The target is an HTH luxR-type domain-containing protein from Hahella.

Target sequence: MVTKGNDLPTVYRSAPAEDDLLPSLARLSGVPISIREAQTIGLWLCGLSAKESSQVLGLSPRTVETYRENIKNKFSITNKIKFFDLLIRNKLHIPLVLMGGSYITEYQSNHQDQPLQATG

Starting nanobody, numbered sequentially along the chain: QVQLVESGGGLVQAGGSLRLSCAASGSISNAVLMGWYRQAPGKERELVAAITGGDIIAYADSVKGRFTISRDNAKNTVYLQMNSLKPEDTAVYYCNFNTREDDGGKSGIYSYWGKGTPVTVSS

Folding the sequences together gives this model.
Amino acid sequence: MVTKGNDLPTVYRSAPAEDDLLPSLARLSGVPISIREAQTIGLWLCGLSAKESSQVLGLSPRTVETYRENIKNKFSITNKIKFFDLLIRNKLHIPLVLMGGSYITEYQSNHQDQPLQATG
Amino acid sequence: QVQLVESGGGLVQAGGSLRLSCAASGSISNAVLMGWYRQAPGKERELVAAITGGDIIAYADSVKGRFTISRDNAKNTVYLQMNSLKPEDTAVYYCNFNTREDDGGKSGIYSYWGKGTPVTVSS
């Protein structure tokens, strides 16, 4: 087992149905959804703040907030809870949470001395 | 610092059931993501089941309908009920907690792993 610090080794790349995720999101929203947007949704479903998500994605927290607003607009939903419920009813939360989880654990493997910042 | 102790693994015949437990040394109410991963010899580790701090639950396609993840915040424990086990489920199963912590002025999300519990499903 090869890890940095307390992490277990090897790649955490889950293989969700990635070929189906972006098309499925696009069918639900009616417009194209980028991989960056899907990553943002996944981290959001995992409960990360905009600041925490920005660190995982290499973005500013303001950029993540803009992504979140643009995503809600693409789905014609202004309420986070209703948006998450829409994803859950359509079973899209499963690949999205799996995607988000893999990015969190990969970030920790690469930044052992700098955990994600929770405050913002 | 959170320590995780898995239990409930072992040898079981195909079609049987096992219940894995992952007991945390501290409160799991701060967890953003908790889950079970597994790794078979020669394969990459895969996420099997996850539960978020908001109780959003996700399963890998290979275990849907057979496995159930749950948690008990009072006991600081996450469970994986594994039913209708198949030889393909043979792996070492690891629990993972990702928790918010204030570590002496360094707030952040910390990732913790158990040591793993082996599961062998015989035909």

The structures and binding effects described here are all computed, and none has been measured in a laboratory.

## Mutant 1: I56V

Judged against the starting design, which is the first template, the I56V mutant's predicted hold on the target is looser. Binder Ile56, in CDR2, rests against Ile88 and His93 in a helical part of the target. Valine keeps the branched, nonpolar shape but is a carbon shorter, and the mutant has no reliable docked arrangement. The position may need isoleucine's reach.

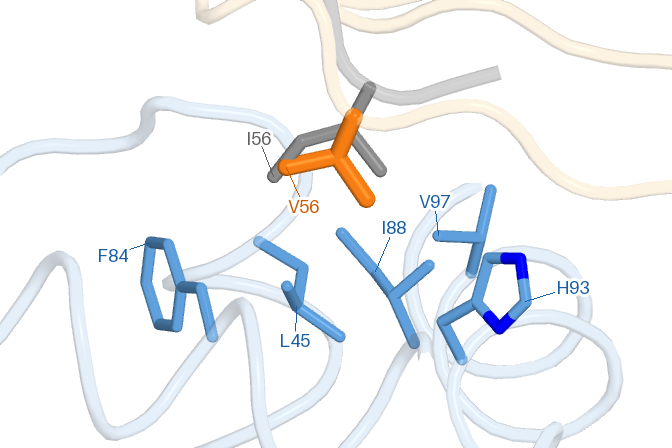
I56V, with the old side chain in gray, the new one in orange, and target Leu45, Phe84, Ile88, His93 and Val97 in blue. Dashes in these pictures mark polar contacts in a single prediction; the description keeps to bonds found in a majority of the models.

## Mutant 2: I109P

After I109P in CDR3, the predicted affinity is lower. Binder Ile109 lies against target Leu48, Glu52 and Leu116, while its backbone hydrogen-bonds to target Gln108 and to the backbone of Leu116. The proline mutant cannot be placed with confidence. Proline lacks an amide hydrogen and constrains the chain, which probably disrupts this backbone pairing.

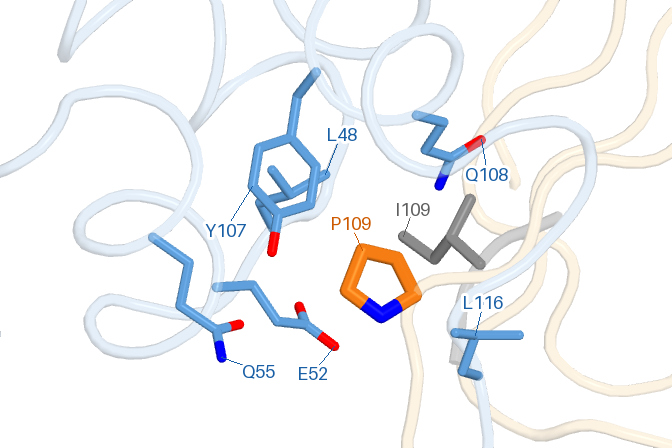
I109P beside target Leu48, Glu52, Gln108 and Leu116.

## Mutant 3: T52N

Within the binder's CDR2, T52N decreases the computed affinity. Binder Thr52 leans on target Val97, whereas the asparagine mutant yields no dependable complex. Trading threonine's branched side chain for a more polar amide plausibly makes a poorer partner for valine.

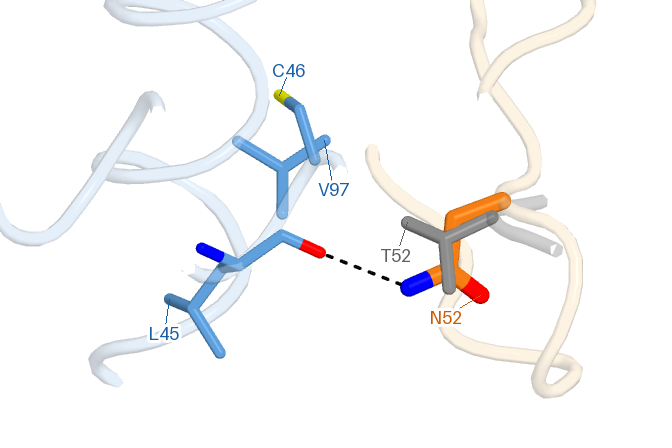
T52N with target Leu45, Cys46 and Val97.

## Mutant 4: I57T

Modelled binding deteriorates after I57T in CDR2. Binder Ile57 hydrogen-bonds to target His93 through its backbone, which threonine could also do, yet the mutant's placement is uncertain. The contacts do not explain this result.

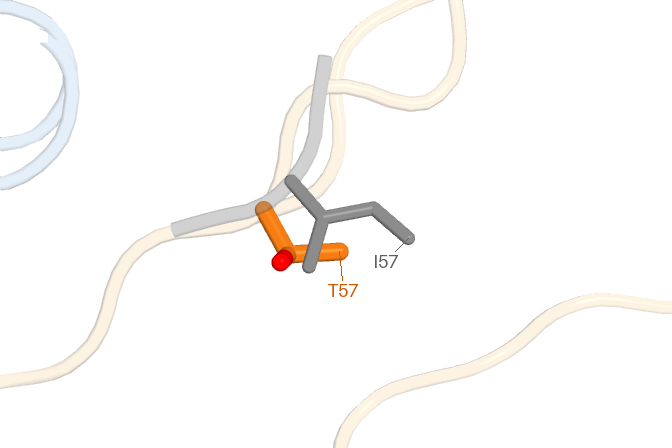
I57T, with no target residue close enough to be drawn.

## Mutant 5: A58F

Compared with the template, the A58F mutant is expected to hold the target far more loosely. Binder Ala58, in CDR2, sets its methyl group against target helix residues Ile94 and Val97. With phenylalanine, no convincing complex emerges. The ring suits these neighbours chemically, so its bulk is the likely problem.

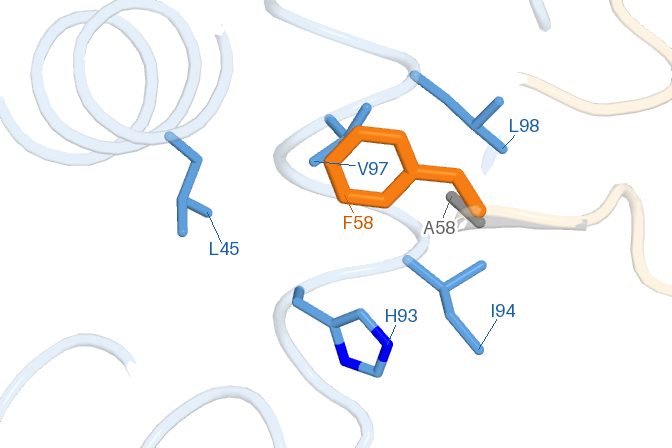
A58F laid onto the template's pose, among target Leu45, His93, Ile94, Val97 and Leu98.

## Mutant 6: A58N

After A58N, the computed affinity is far lower. Alanine's contact with target Ile94 and Val97 again gives way to an ill-defined binding mode. Asparagine is polar and phenylalanine is not, but both are larger than alanine, which suggests a tight space suited to a small side chain.

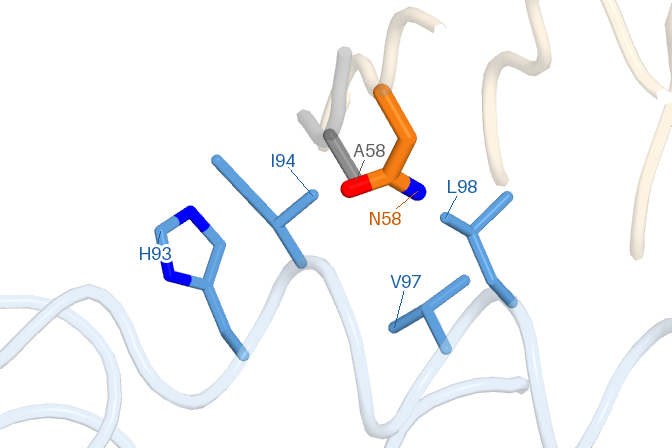
A58N near target His93, Ile94, Val97 and Leu98.

## Mutant 7: G108F

In the binder's CDR3, G108F increases the predicted affinity. Binder Gly108 only grazes target Leu116, Gln117 and Ala118, while Phe108 lies against Pro115, Leu116 and Gln117 of the same loop. The gain probably comes from covering surface that glycine cannot reach, and proline is a good partner for an aromatic ring. G108F joins the template.

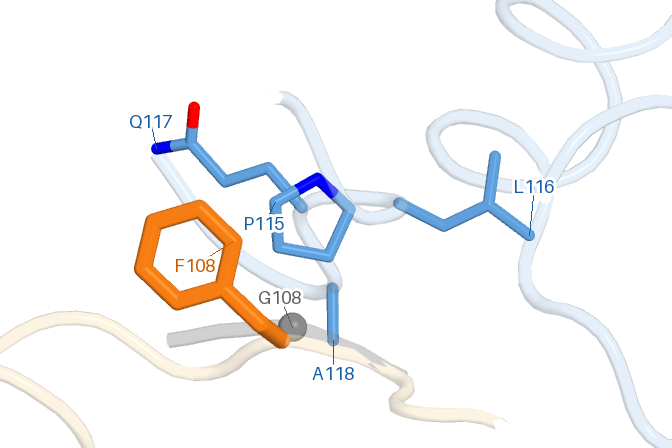
G108F alongside target Pro115, Leu116, Gln117 and Ala118.

## Mutant 8: S107W

Predicted binding deteriorates sharply after S107W in CDR3. Binder Ser107 makes a backbone-to-backbone hydrogen bond with target Ala118, and the tryptophan mutant has no trustworthy placement. Where the two chains run this close, an indole ring may leave too little room for them to pair.

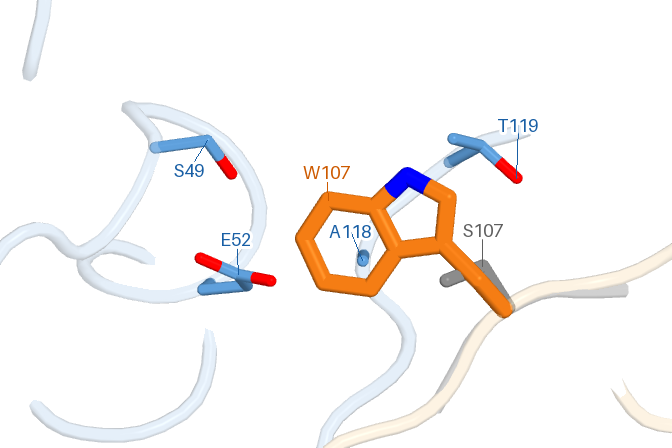
S107W superimposed on the template's pose, with target Ser49, Glu52, Ala118 and Thr119.

## Mutant 9: I56W

Relative to the template, the I56W mutant's modelled hold is far looser. Binder Ile56 now touches target Phe84 as well as Ile88 and His93, but with tryptophan the docking becomes unreliable. Since the smaller valine also loses ground, this patch seems to select for size and shape as well as nonpolar character.

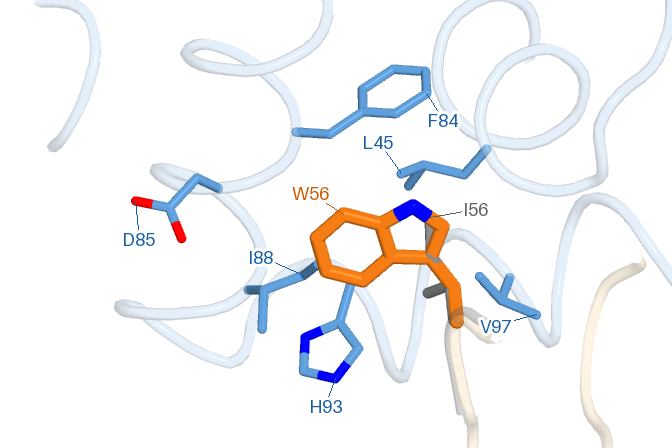
I56W laid onto the template's pose, near target Leu45, Phe84, Asp85, Ile88 and His93.

## Mutant 10: I56F

After I56F, the expected affinity is lower. Binder Phe56 keeps isoleucine's contacts with target Phe84 and Ile88 but exchanges His93 for Leu45. The binder also shifts, and its CDR1 residue Leu33 comes away from target Cys46. The ring appears to fit only at the expense of packing elsewhere.

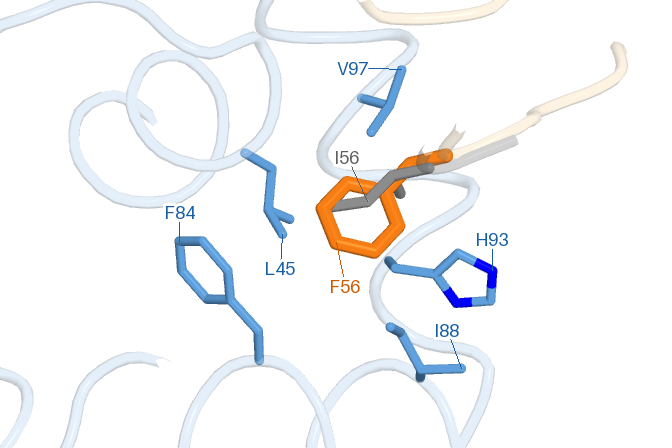
I56F among target Leu45, Phe84, Ile88, His93 and Val97.

## Mutant 11: F108L

The F108L replacement decreases the binder's predicted affinity. Leucine still meets target Leu116 and Gln117 but loses the contact that binder Phe108 makes with Pro115. Glycine also lacks that contact, supporting the idea that reaching the proline is much of phenylalanine's advantage. Phe108 stays.

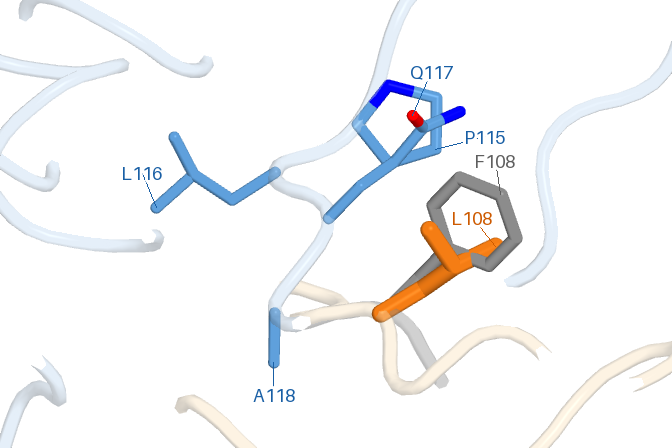
F108L beside target Pro115, Leu116, Gln117 and Ala118.

## Mutant 12: R100M

Computed binding deteriorates greatly after R100M in CDR3. Binder Arg100 forms a salt bridge with target Glu52 and a hydrogen bond to the backbone of target Gly47. Methionine is long but has neither the charge nor the hydrogen-bond donors, and the mutant finds no clear position on the target. Arg100 probably acts as a polar anchor.

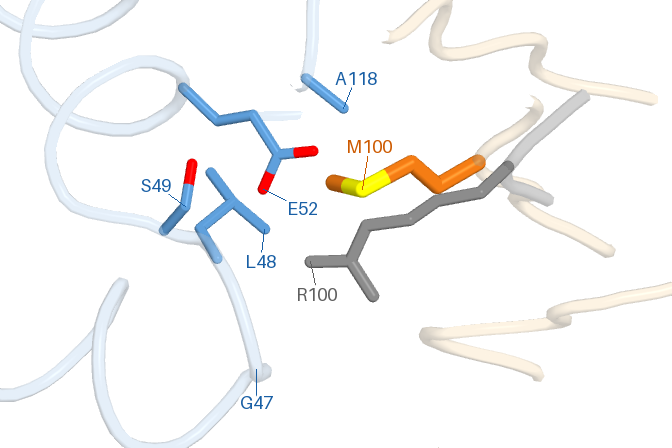
R100M overlaid on the template's pose, with target Gly47, Leu48, Ser49, Glu52 and Ala118.

## Mutant 13: Y110D

Judged against the template, the Y110D mutant's predicted grip is far looser. Binder Tyr110, in CDR3, rests on target Lys4 and Pro115, while the aspartate mutant cannot be docked reliably. A short, charged side chain likely cannot replace the ring's broad surface, even with a lysine nearby.

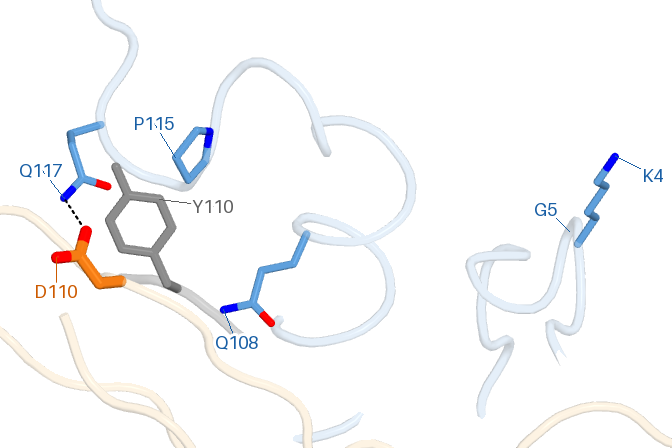
Y110D with target Lys4, Gly5, Gln108, Pro115 and Gln117.

## Mutant 14: I109L

After I109L, the predicted affinity is far higher. Binder Leu109 keeps isoleucine's contacts with target Leu48, Glu52 and Leu116 and the backbone pairing with Leu116, but drops the hydrogen bond to target Gln108. These contacts do not account for so large a gain. Leucine retains the amide hydrogen that proline lacks, and branching farther from the backbone may let it sit more comfortably than isoleucine. I109L is carried forward with G108F.

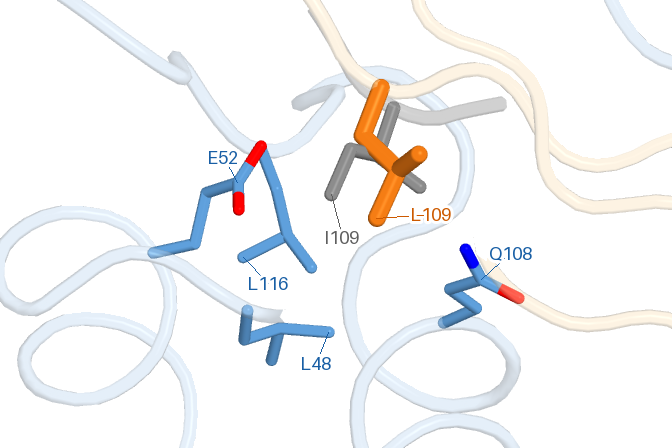
I109L near target Leu48, Glu52, Gln108 and Leu116.

## Mutant 15: Y59S

Within the binder's CDR2, Y59S increases the modelled affinity. Both Tyr59 and Ser59 merely brush target Ile94 and Leu98, so direct contacts offer no explanation. A smaller side chain might help the neighbouring binder residues settle against the helix. Y59S becomes part of the template.

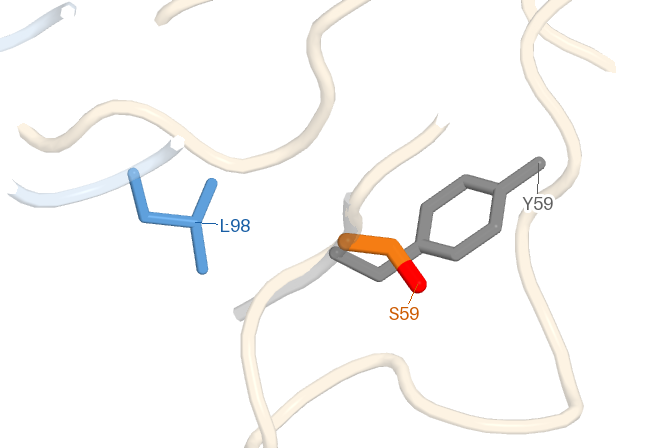
Y59S with target Leu98.

## Mutant 16: Y110D

On the template that now includes Leu109 and Ser59, predicted binding deteriorates severely after Y110D. Binder Tyr110 here rests on target Pro115 alone, and aspartate again leaves the complex poorly defined. Because the penalty persists without the contact to target Lys4, the ring's fit against the proline is the likelier source of its value.

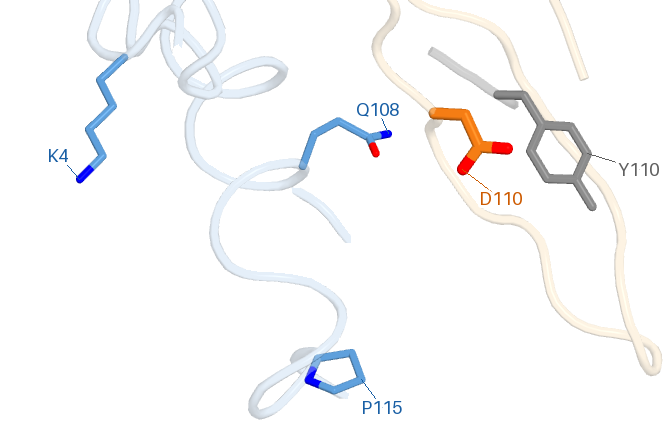
Y110D beside target Lys4, Gln108 and Pro115.

## Mutant 17: I56W

Against the current template, the I56W mutant's computed hold is far looser. Binder Ile56 touches target Ile88 and His93, whereas Trp56 meets Leu45, Phe84 and Ile88. Binder Thr52 also switches from target Cys46 to Val97. Like phenylalanine, tryptophan gives up His93 and disturbs a contact with Cys46, suggesting that large rings here alter how the binder sits.

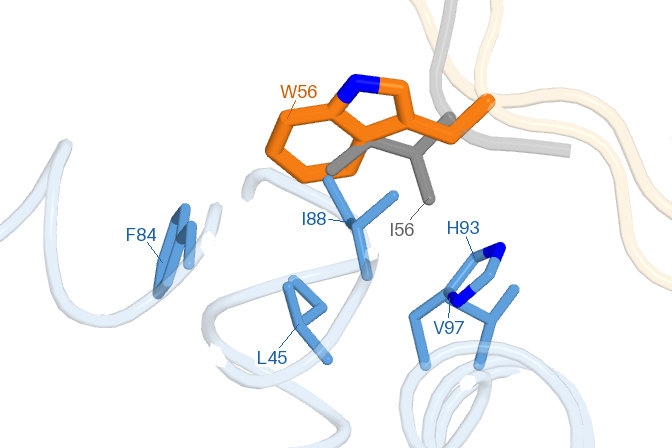
I56W among target Leu45, Phe84, Ile88, His93 and Val97.

## Mutant 18: S107G

After S107G, the predicted affinity is about the same. Binder Gly107 preserves the backbone pairing with target Ala118, and serine's packing against target Thr119 gives way to a backbone hydrogen bond to that residue. Elsewhere, binder framework Glu44 loses its salt bridge with target Arg13. Position 107 seems to work mainly through its backbone, provided the side chain stays small. The template keeps Ser107.

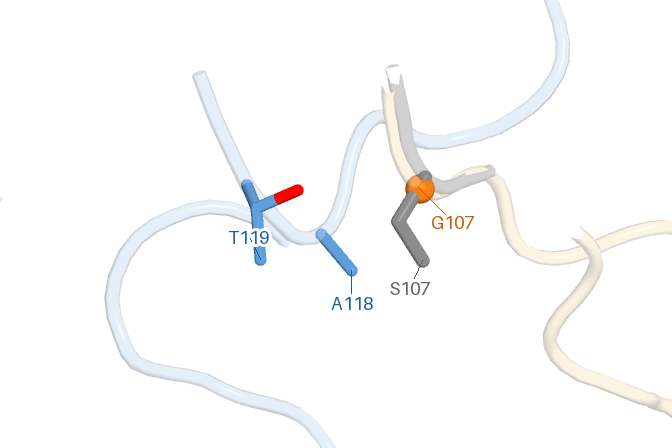
S107G with target Ala118 and Thr119.

## The resulting design

The best design overall is mutant 15, which carries Y59S, G108F and I109L. It is predicted to bind far better than the starting nanobody, and its interface is modelled with confidence.

Final sequence: QVQLVESGGGLVQAGGSLRLSCAASGSISNAVLMGWYRQAPGKERELVAAITGGDIIASADSVKGRFTISRDNAKNTVYLQMNSLKPEDTAVYYCNFNTREDDGGKSFLYSYWGKGTPVTVSS

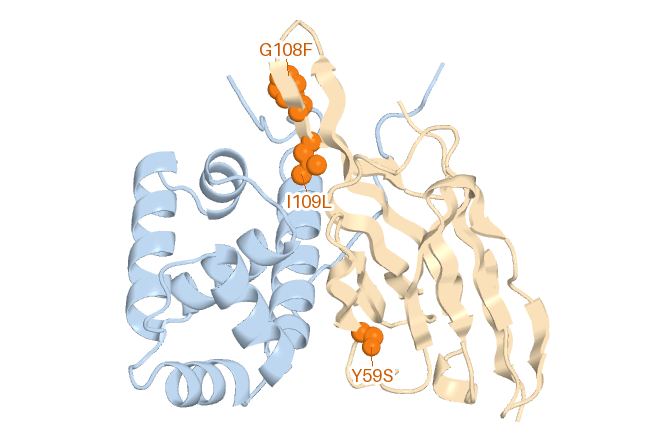
The whole final complex, with the target in pale blue, the binder in pale orange and the side chains changed by Y59S, G108F and I109L as orange spheres.

## What the target wants from a binder

The predictions favor a CDR3 that runs along the target loop from Pro115 to Thr119, pairing with its backbone through binder positions 107 and 109. They favor serine or glycine at 107, leucine at 109, and aromatic rings at 108 and 110 against target Pro115. Arginine is preferred at binder position 100, where it reaches target Glu52 and Gly47.

Against the target's helices, the predictions favor a closely fitted CDR2: Thr52 by target Cys46, Ile56 on target Ile88 and His93, Ile57 with its backbone bonded to His93, and Ala58 against target Ile94, Val97 and Leu98. Serine is preferred to tyrosine at binder position 59. Binder Val32, Leu33 and Ser111 and framework residues Tyr37, Glu44, Leu47 and Trp113 also contact the target, but their preferences are untested.

The replacements to avoid, on these predictions, are a shorter or aromatic side chain at binder position 56, larger ones at 58, asparagine at 52 and threonine at 57. In CDR3, the predictions weigh against bulk at 107, proline at 109, and giving up either Arg100 or the rings at 108 and 110.